Researcher: The target is chorismate mutase from Actinomycetes, with this sequence: MADVLDKTGARTDEAADVITGARERIDALDDRIIGLVQERMAVSAVVQDARIASGGRRVNLSREMEILGHYRGALGKPGTSLAMTLLELCRGRI

The starting design is a 92-residue minibinder: SLSFNEIIEKLKEAIEILDKILLEEFGFTFGYYNDDDDDGYSEDKIERMHMGILITYYARRYYKKMVERGNDSPSVIDDALEILDAYKKFMQ

The predicted pose of the binder on its target:
């Protein structure tokens, strides 16, 4: 009891249990998010390779505008920053 | 057509002007998370902000390729010119 309370900052056993359970769920969600980002990086590399092999350009402003709009629409102002970070990870060596 | 050095100078100009526009008109700075409130921007203003962000990002990347690496390959030149065309349209 005291150890769980100290770690959570909660003042009741009930609150401490809720916080501990939520933290475990958040950790699992973060693992899934990281995995999805890594998958997005792999899929983006396939798309870029196909585009370049066909004679297309490395820069696609129209598509990236769609992505920024999508993330902003879903997540608000931080969504733009998140999308730019994801695009940075997924662009590879441009 | 523009020379290699002229493209570099135009990219530098675009970066300097767009950094100022992004901060002053949109409150945006690369690498920082602003407050979590939506500023109530219209769809058109959001799209203009996003285009400015993308042009600035690519102008920096191509400036770095051309200045720091001396990369004057036709594909790099073509990409840089496309970014400058987008900048010209953005400034209209």
């Amino acid at each position: 009891m005291a150890d769980v309370l100290d770690k959570t900052g909660a003042r009741t056993d009930e609150a401490a249990d809720v916080i501990t359970g939520a933290r475990e769920r958040i950790d699992a969600l973060d693992d899934r998010i990281i995995g999805l980002v890594q998958e997005r990086m792999a899929v983006s590399a396939v798309v870029q390779d196909a585009r370049i092999a066909s004679g297309g350009r490395r820069v696609n402003l129209s598509r990236e505008m769609e992505i920024l709009g999508h993330y902003r629409g879903a997540l608000g102002k931080p969504g733009t920053s998140l999308a730019m970070t994801l695009l940075e990870l997924c662009r590879g060596r441009i | 057509s523009l020379s290699f050095n002229e493209i570099i100078e135009k990219l530098k100009e675009a970066i300097e002007i767009l950094d100022k526009i992004l901060l002053e008109e949109f409150g945006f700075t690369f690498g920082y998370y602003n407050d979590d409130d939506d500023d109530g921007y219209s769809e058109d203003k959001i799209e203009r902000m996003h285009m400015g962000i993308l042009i600035t990002y690519y102008a920096r990347r191509y400036y770095k390729k051309m200045v720091e690496r001396g990369n004057d390959s036709p594909s790099v030149i073509d990409d840089a010119l496309e970014i400058l065309d987008a900048y010209k349209k953005f400034m209209q």

Where do they meet?

Modeller: The site is a helical surface of the target, where Leu61, Met65, Leu68 and Met84 lie among charged Glu64, Arg72 and Lys77. Target loops add Arg57, Arg58, Val59, Arg91 and Ile94. The binder's second helix covers most of this, helped by a loop and the third helix. All structures and binding outcomes here come from computation, not measurement.

Researcher: What does tyrosine in place of Glu82 do, in the binder's third helix?

Modeller: It ranks better and becomes the incumbent, the design that mutants are built on and compared with. Glutamate forms a salt bridge with target Arg57, whereas tyrosine lies against Arg57, Val59 and Leu61 and hydrogen-bonds to the Leu61 backbone. Binder Asp78 takes over the salt bridge, so the ring seems to add packing at little cost.

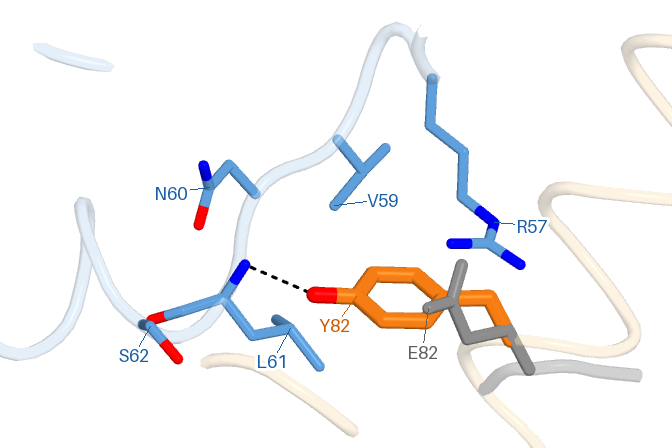
Tyrosine (orange) in place of Glu82 (gray), with target residues in blue, including Arg57, Val59 and Leu61. Only one of the repeated predictions is pictured each time, with dashes for its possible hydrogen bonds; the text goes by what most predictions agree on, which may be fewer bonds.

Researcher: And valine in place of Leu54, in the second helix?

Modeller: Predicted binding is far weaker. Leucine reaches target Leu61, Glu64, Met65, Leu68 and Met84, while valine keeps only the first two. The shorter side chain probably leaves the hydrophobic centre underfilled.

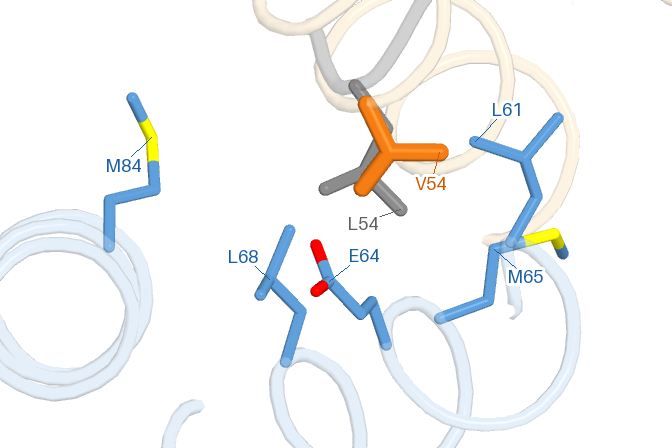
Valine in place of Leu54, with target Leu61, Glu64, Met65, Leu68 and Met84.

Researcher: What about methionine in place of Asp79, in the third helix?

Modeller: It ranks far worse. Aspartate only grazes target Arg57 and Arg58, and the mutant cannot be placed reliably, so contacts don't explain the drop. Losing a negative charge near two arginines may matter.

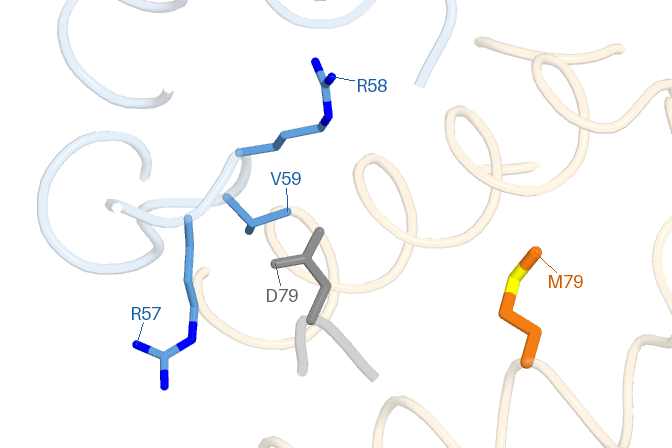
Methionine in place of Asp79, overlaid on the earlier design's pose, near target Arg57, Arg58 and Val59.

Researcher: Glutamate in place of Asp38, in the loop?

Modeller: This is predicted to be neutral, so Asp38 stays. Either acid pairs with target Arg72 and rests against Lys77.

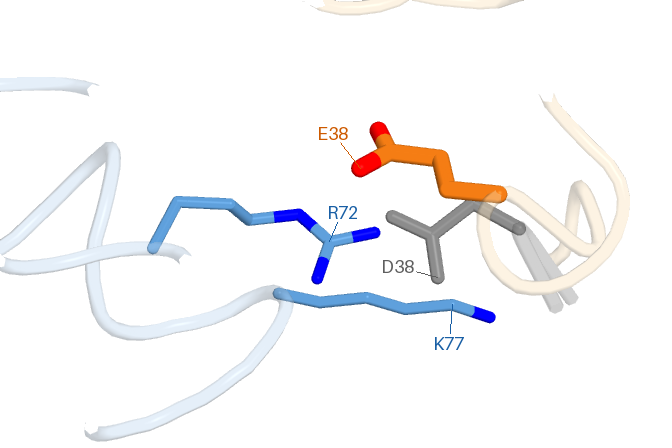
Glutamate in place of Asp38, with target Arg72 and Lys77.

Researcher: How does histidine in place of Tyr58 fare, in the second helix?

Modeller: The mutant is predicted to bind more tightly, and it becomes the incumbent. Tyrosine touches target Val59, Leu61, Glu64 and Ile94, with a hydrogen bond to Glu64. Histidine gives up Leu61 and Ile94 but hydrogen-bonds to both Glu64 and Arg91. A compact ring that can donate and accept hydrogen bonds may suit this charged spot.

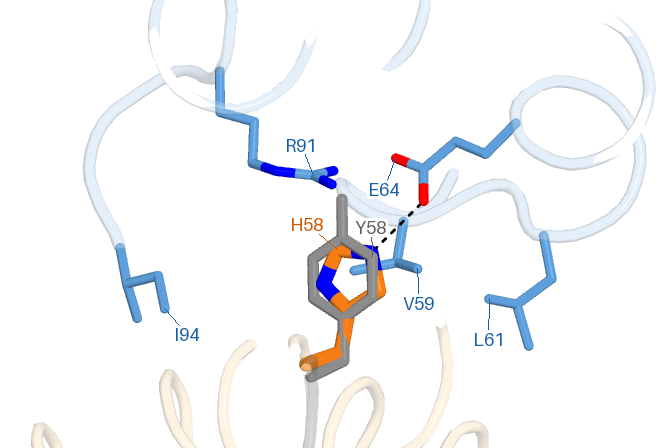
Histidine in place of Tyr58, with target Val59, Glu64 and Arg91.

Researcher: And next door, histidine in place of Tyr57?

Modeller: It ranks about the same, and Tyr57 is kept. Both rings touch target Met84 and hydrogen-bond to Arg91. Tyrosine's extra packing against Glu88 and Arg91 appears dispensable.

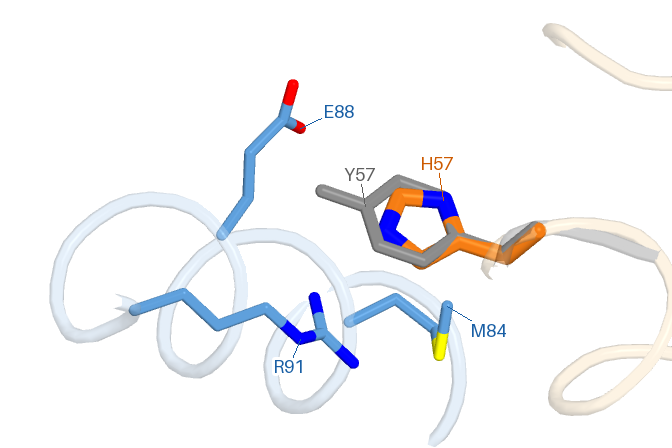
Histidine in place of Tyr57, with target Met84, Glu88 and Arg91.

Researcher: Leucine in place of Val76, in the third helix?

Modeller: Predicted binding is essentially unchanged, so valine stays. Either side chain merely brushes target Ile94.

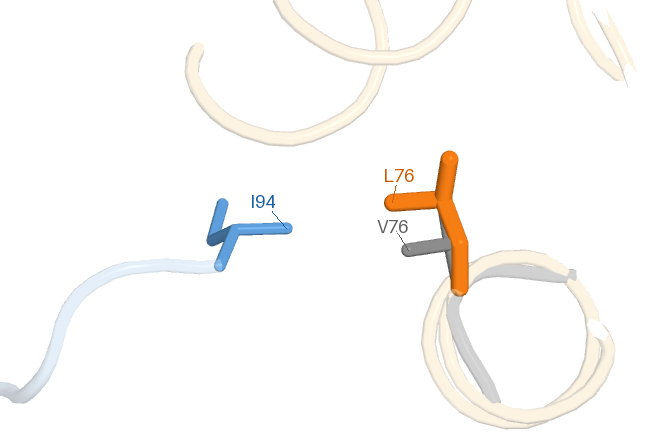
Leucine in place of Val76, near target Ile94.

Researcher: What happens with leucine in place of Asp38?

Modeller: That mutation is predicted to be deleterious. Leucine leans on target Lys77 but loses the salt bridge to Arg72, and a new hydrogen bond from binder Asp79 to the target's Arg58 backbone does not compensate. Since glutamate is tolerated, the charge is probably what counts.

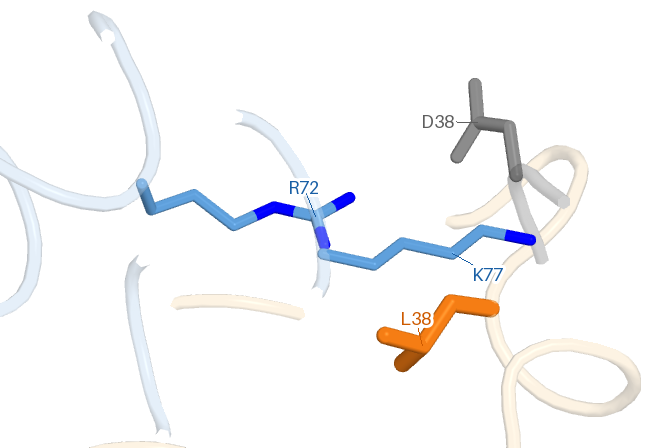
Leucine in place of Asp38, with the old binder overlaid on the new pose, beside target Arg72 and Lys77.

Researcher: Aspartate in place of Tyr41, also in the loop?

Modeller: It ranks about level with the incumbent and is not adopted. Neither residue makes lasting contact with the target.

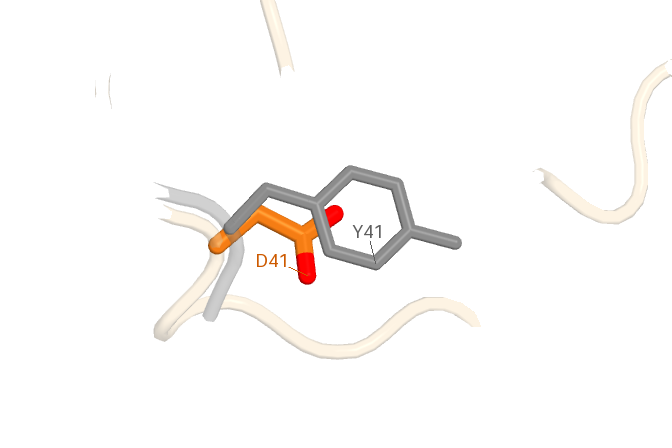
Aspartate in place of Tyr41, with no target residue near enough to show.

Researcher: And lysine in place of Glu47, in the second helix?

Modeller: The charge reversal is predicted to be neutral, and Glu47 remains. Both residues lie against target Met65, presumably through their carbon stems, for which charge matters little.

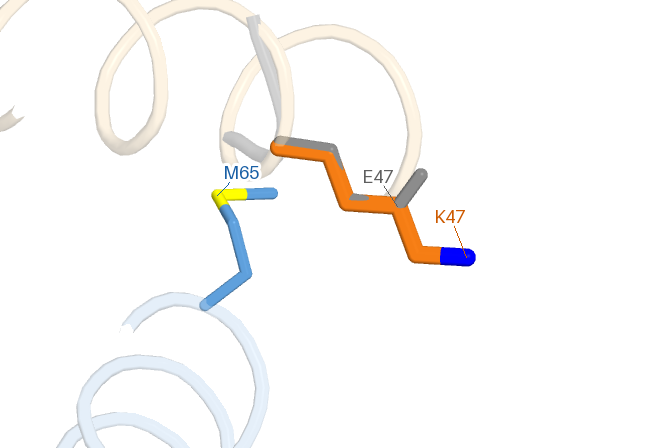
Lysine in place of Glu47, beside target Met65.

Researcher: What about leucine in place of His58?

Modeller: This mutant is predicted to bind more weakly. Leucine still touches target Val59 and Arg91 but cannot make histidine's hydrogen bonds to Glu64 and Arg91. Binder Leu54 gains contact with target Leu61, yet packing alone seems a poor substitute.

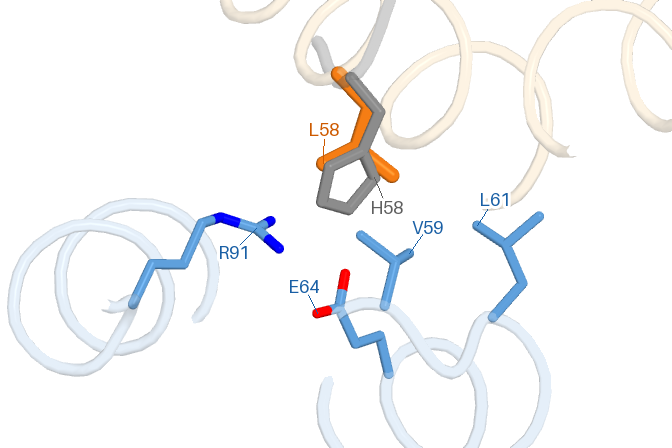
Leucine in place of His58, with target Val59, Leu61, Glu64 and Arg91.

Researcher: Phenylalanine in place of Asp79?

Modeller: It is predicted to be strongly deleterious. Aspartate only skims target Arg57, Arg58 and Val59, and the mutant has no trustworthy pose to interpret. As with methionine, a larger hydrophobic residue may be ill suited beside this basic loop.

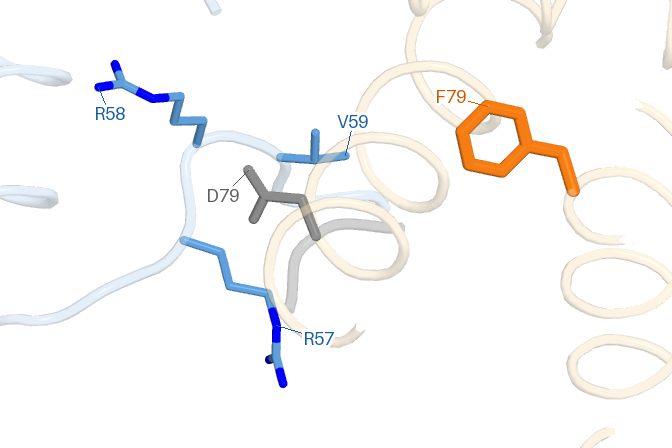
Phenylalanine in place of Asp79, overlaid on the earlier design's pose, near target Arg57, Arg58 and Val59.

Researcher: And glutamate in place of Asp79?

Modeller: The ranking hardly moves, so Asp79 stays. Glutamate lies against target Arg57 and Arg58 and hydrogen-bonds to the Arg58 and Val59 backbone, while binder Arg61 loses its packing on target Ile94. That only the acids do well suggests this position needs negative charge.

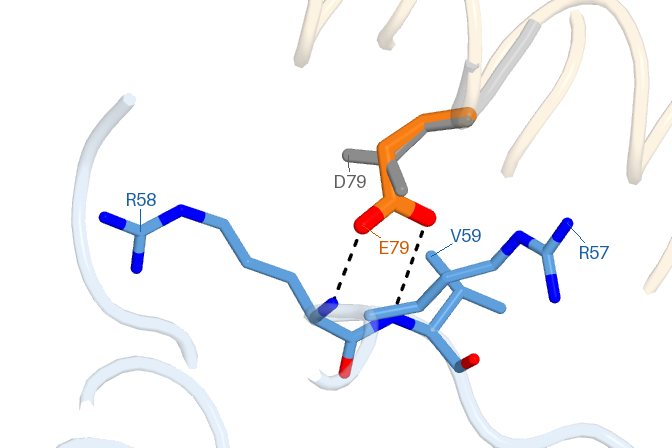
Glutamate in place of Asp79, with target Arg57, Arg58 and Val59.

Researcher: How about methionine in place of Leu54?

Modeller: It is predicted to bind worse. Methionine keeps target Glu64 and Leu68 but loses Met65 and Met84. Binder Tyr57 also parts from Met84, though binder Phe30 picks it up. Taken with valine, this suggests that leucine's shape matters as well as its hydrophobicity.

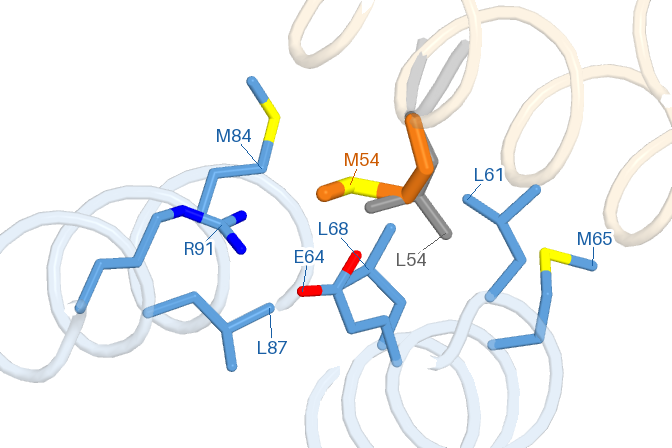
Methionine in place of Leu54, with target Glu64, Met65, Leu68 and Met84.

Researcher: Isoleucine in place of Asp36, in the loop?

Modeller: Predicted binding is stronger, making this the incumbent. Aspartate scarcely reaches target Lys77, and isoleucine only grazes Lys77 and Thr80, so direct contacts explain little. Elsewhere, binder Tyr33 settles against target Ser81 and Met84, and binder Asp79 hydrogen-bonds to the target's Arg58 backbone, while binder His58 loses its packing against target Arg91. The gain may come from a repositioned loop.

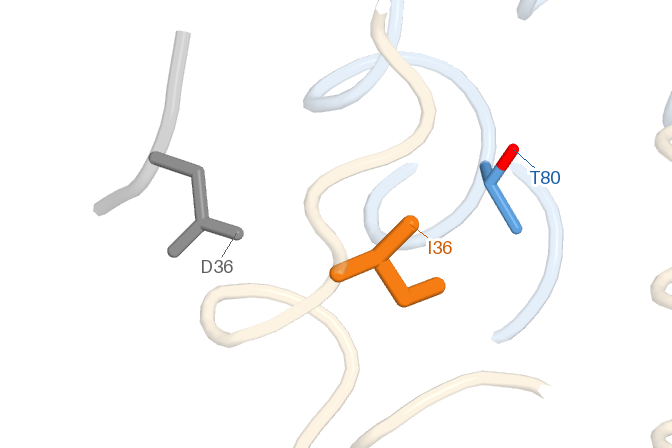
Isoleucine in place of Asp36, with the old binder overlaid on the new pose, near target Thr80.

Researcher: What does aspartate in place of His58 do?

Modeller: It ranks far worse. Aspartate keeps target Val59 and gains a salt bridge with Arg91, but trades the hydrogen bond to Glu64 for a likely repulsion between acids. Binder Tyr33 also loses target Ser81 and Met84, and binder Val76 loses target Ile94.

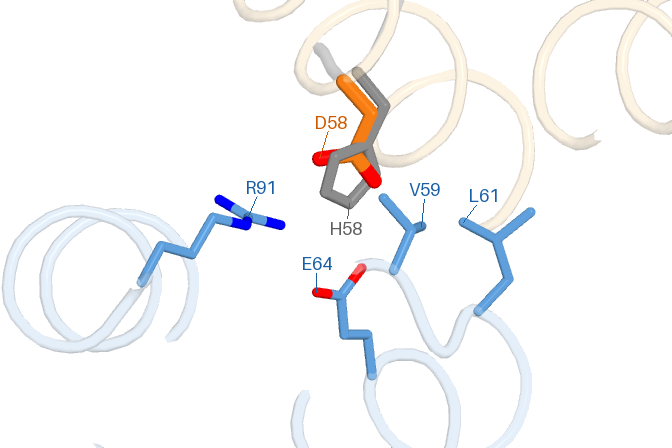
Aspartate in place of His58, with target Val59, Glu64 and Arg91.

Researcher: And serine in place of Tyr33, in the loop?

Modeller: Predicted binding is weaker. Tyrosine covers target Ser81 and Met84, whereas serine, probably too short, holds no stable contact. Other contacts shift both ways: for example, binder His58 gains a hydrogen bond to target Arg91, while binder Asp79 loses its bond to the target's Arg58 backbone.

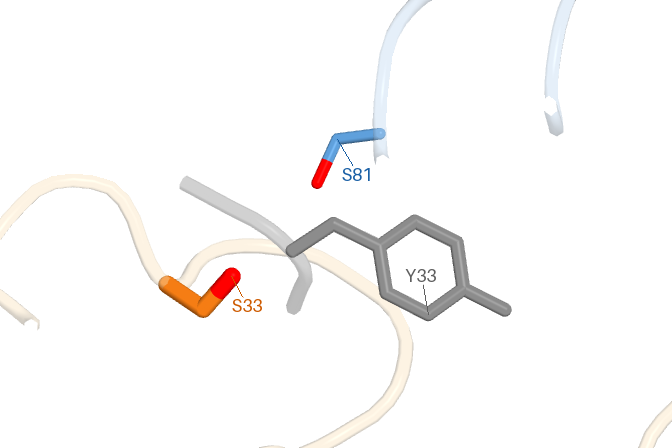
Serine in place of Tyr33, with the old binder overlaid on the new pose, near target Ser81.

Researcher: Valine in place of Ile36?

Modeller: That is predicted to be neutral, and Ile36 is retained. Where isoleucine only brushes the target, valine rests against its Lys77, and the backbones of binder Val36 and Asn34 hydrogen-bond to that lysine. The added contacts bring no evident advantage.

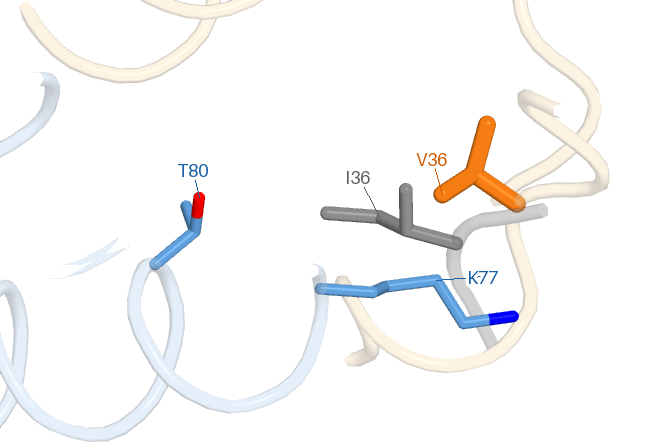
Valine in place of Ile36, with target Lys77 and Thr80.

Researcher: Which design ranks best overall?

Modeller: The one with isoleucine in place of Asp36, histidine in place of Tyr58 and tyrosine in place of Glu82. It ranks far better than the start, and its interface is predicted with confidence. Its sequence is: SLSFNEIIEKLKEAIEILDKILLEEFGFTFGYYNDIDDDGYSEDKIERMHMGILITYHARRYYKKMVERGNDSPSVIDDALYILDAYKKFMQ

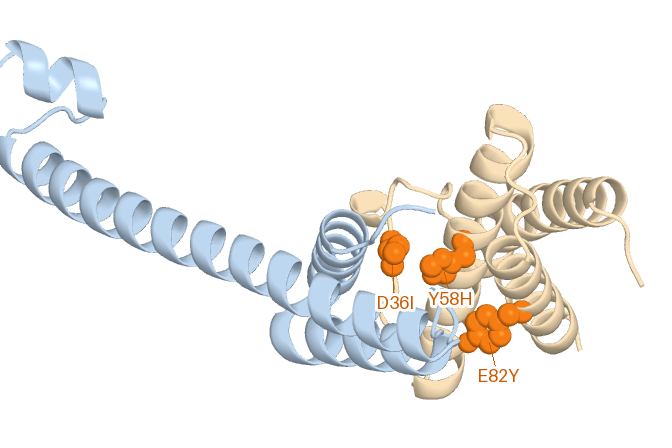
The final complex, with the target pale blue, the binder pale orange and the changed side chains Ile36, His58 and Tyr82 as orange spheres.

Researcher: So what does this target want from a binder?

Modeller: The predictions favor a helix that fits the target's hydrophobic patch of Met65, Leu68 and Met84, with leucine at binder position 54, flanked by His50, Met51, Ile53 and Tyr57. At binder position 58 they favor a ring that hydrogen-bonds to target Glu64, histidine more than tyrosine. Binder tyrosines extend the packing, at 82 against target Arg57, Val59 and Leu61, and at 33 against target Ser81 and Met84.

Around the edge, they favor acids at binder positions 38 and 79, facing target arginines, and isoleucine or valine at 36. Binder positions 41, 47, 57 and 76 each tolerate the one substitution tried. The changes to avoid, on these predictions, are valine or methionine at 54, leucine or especially aspartate at 58, serine at 33, and hydrophobic replacements for the acids at 38 and 79.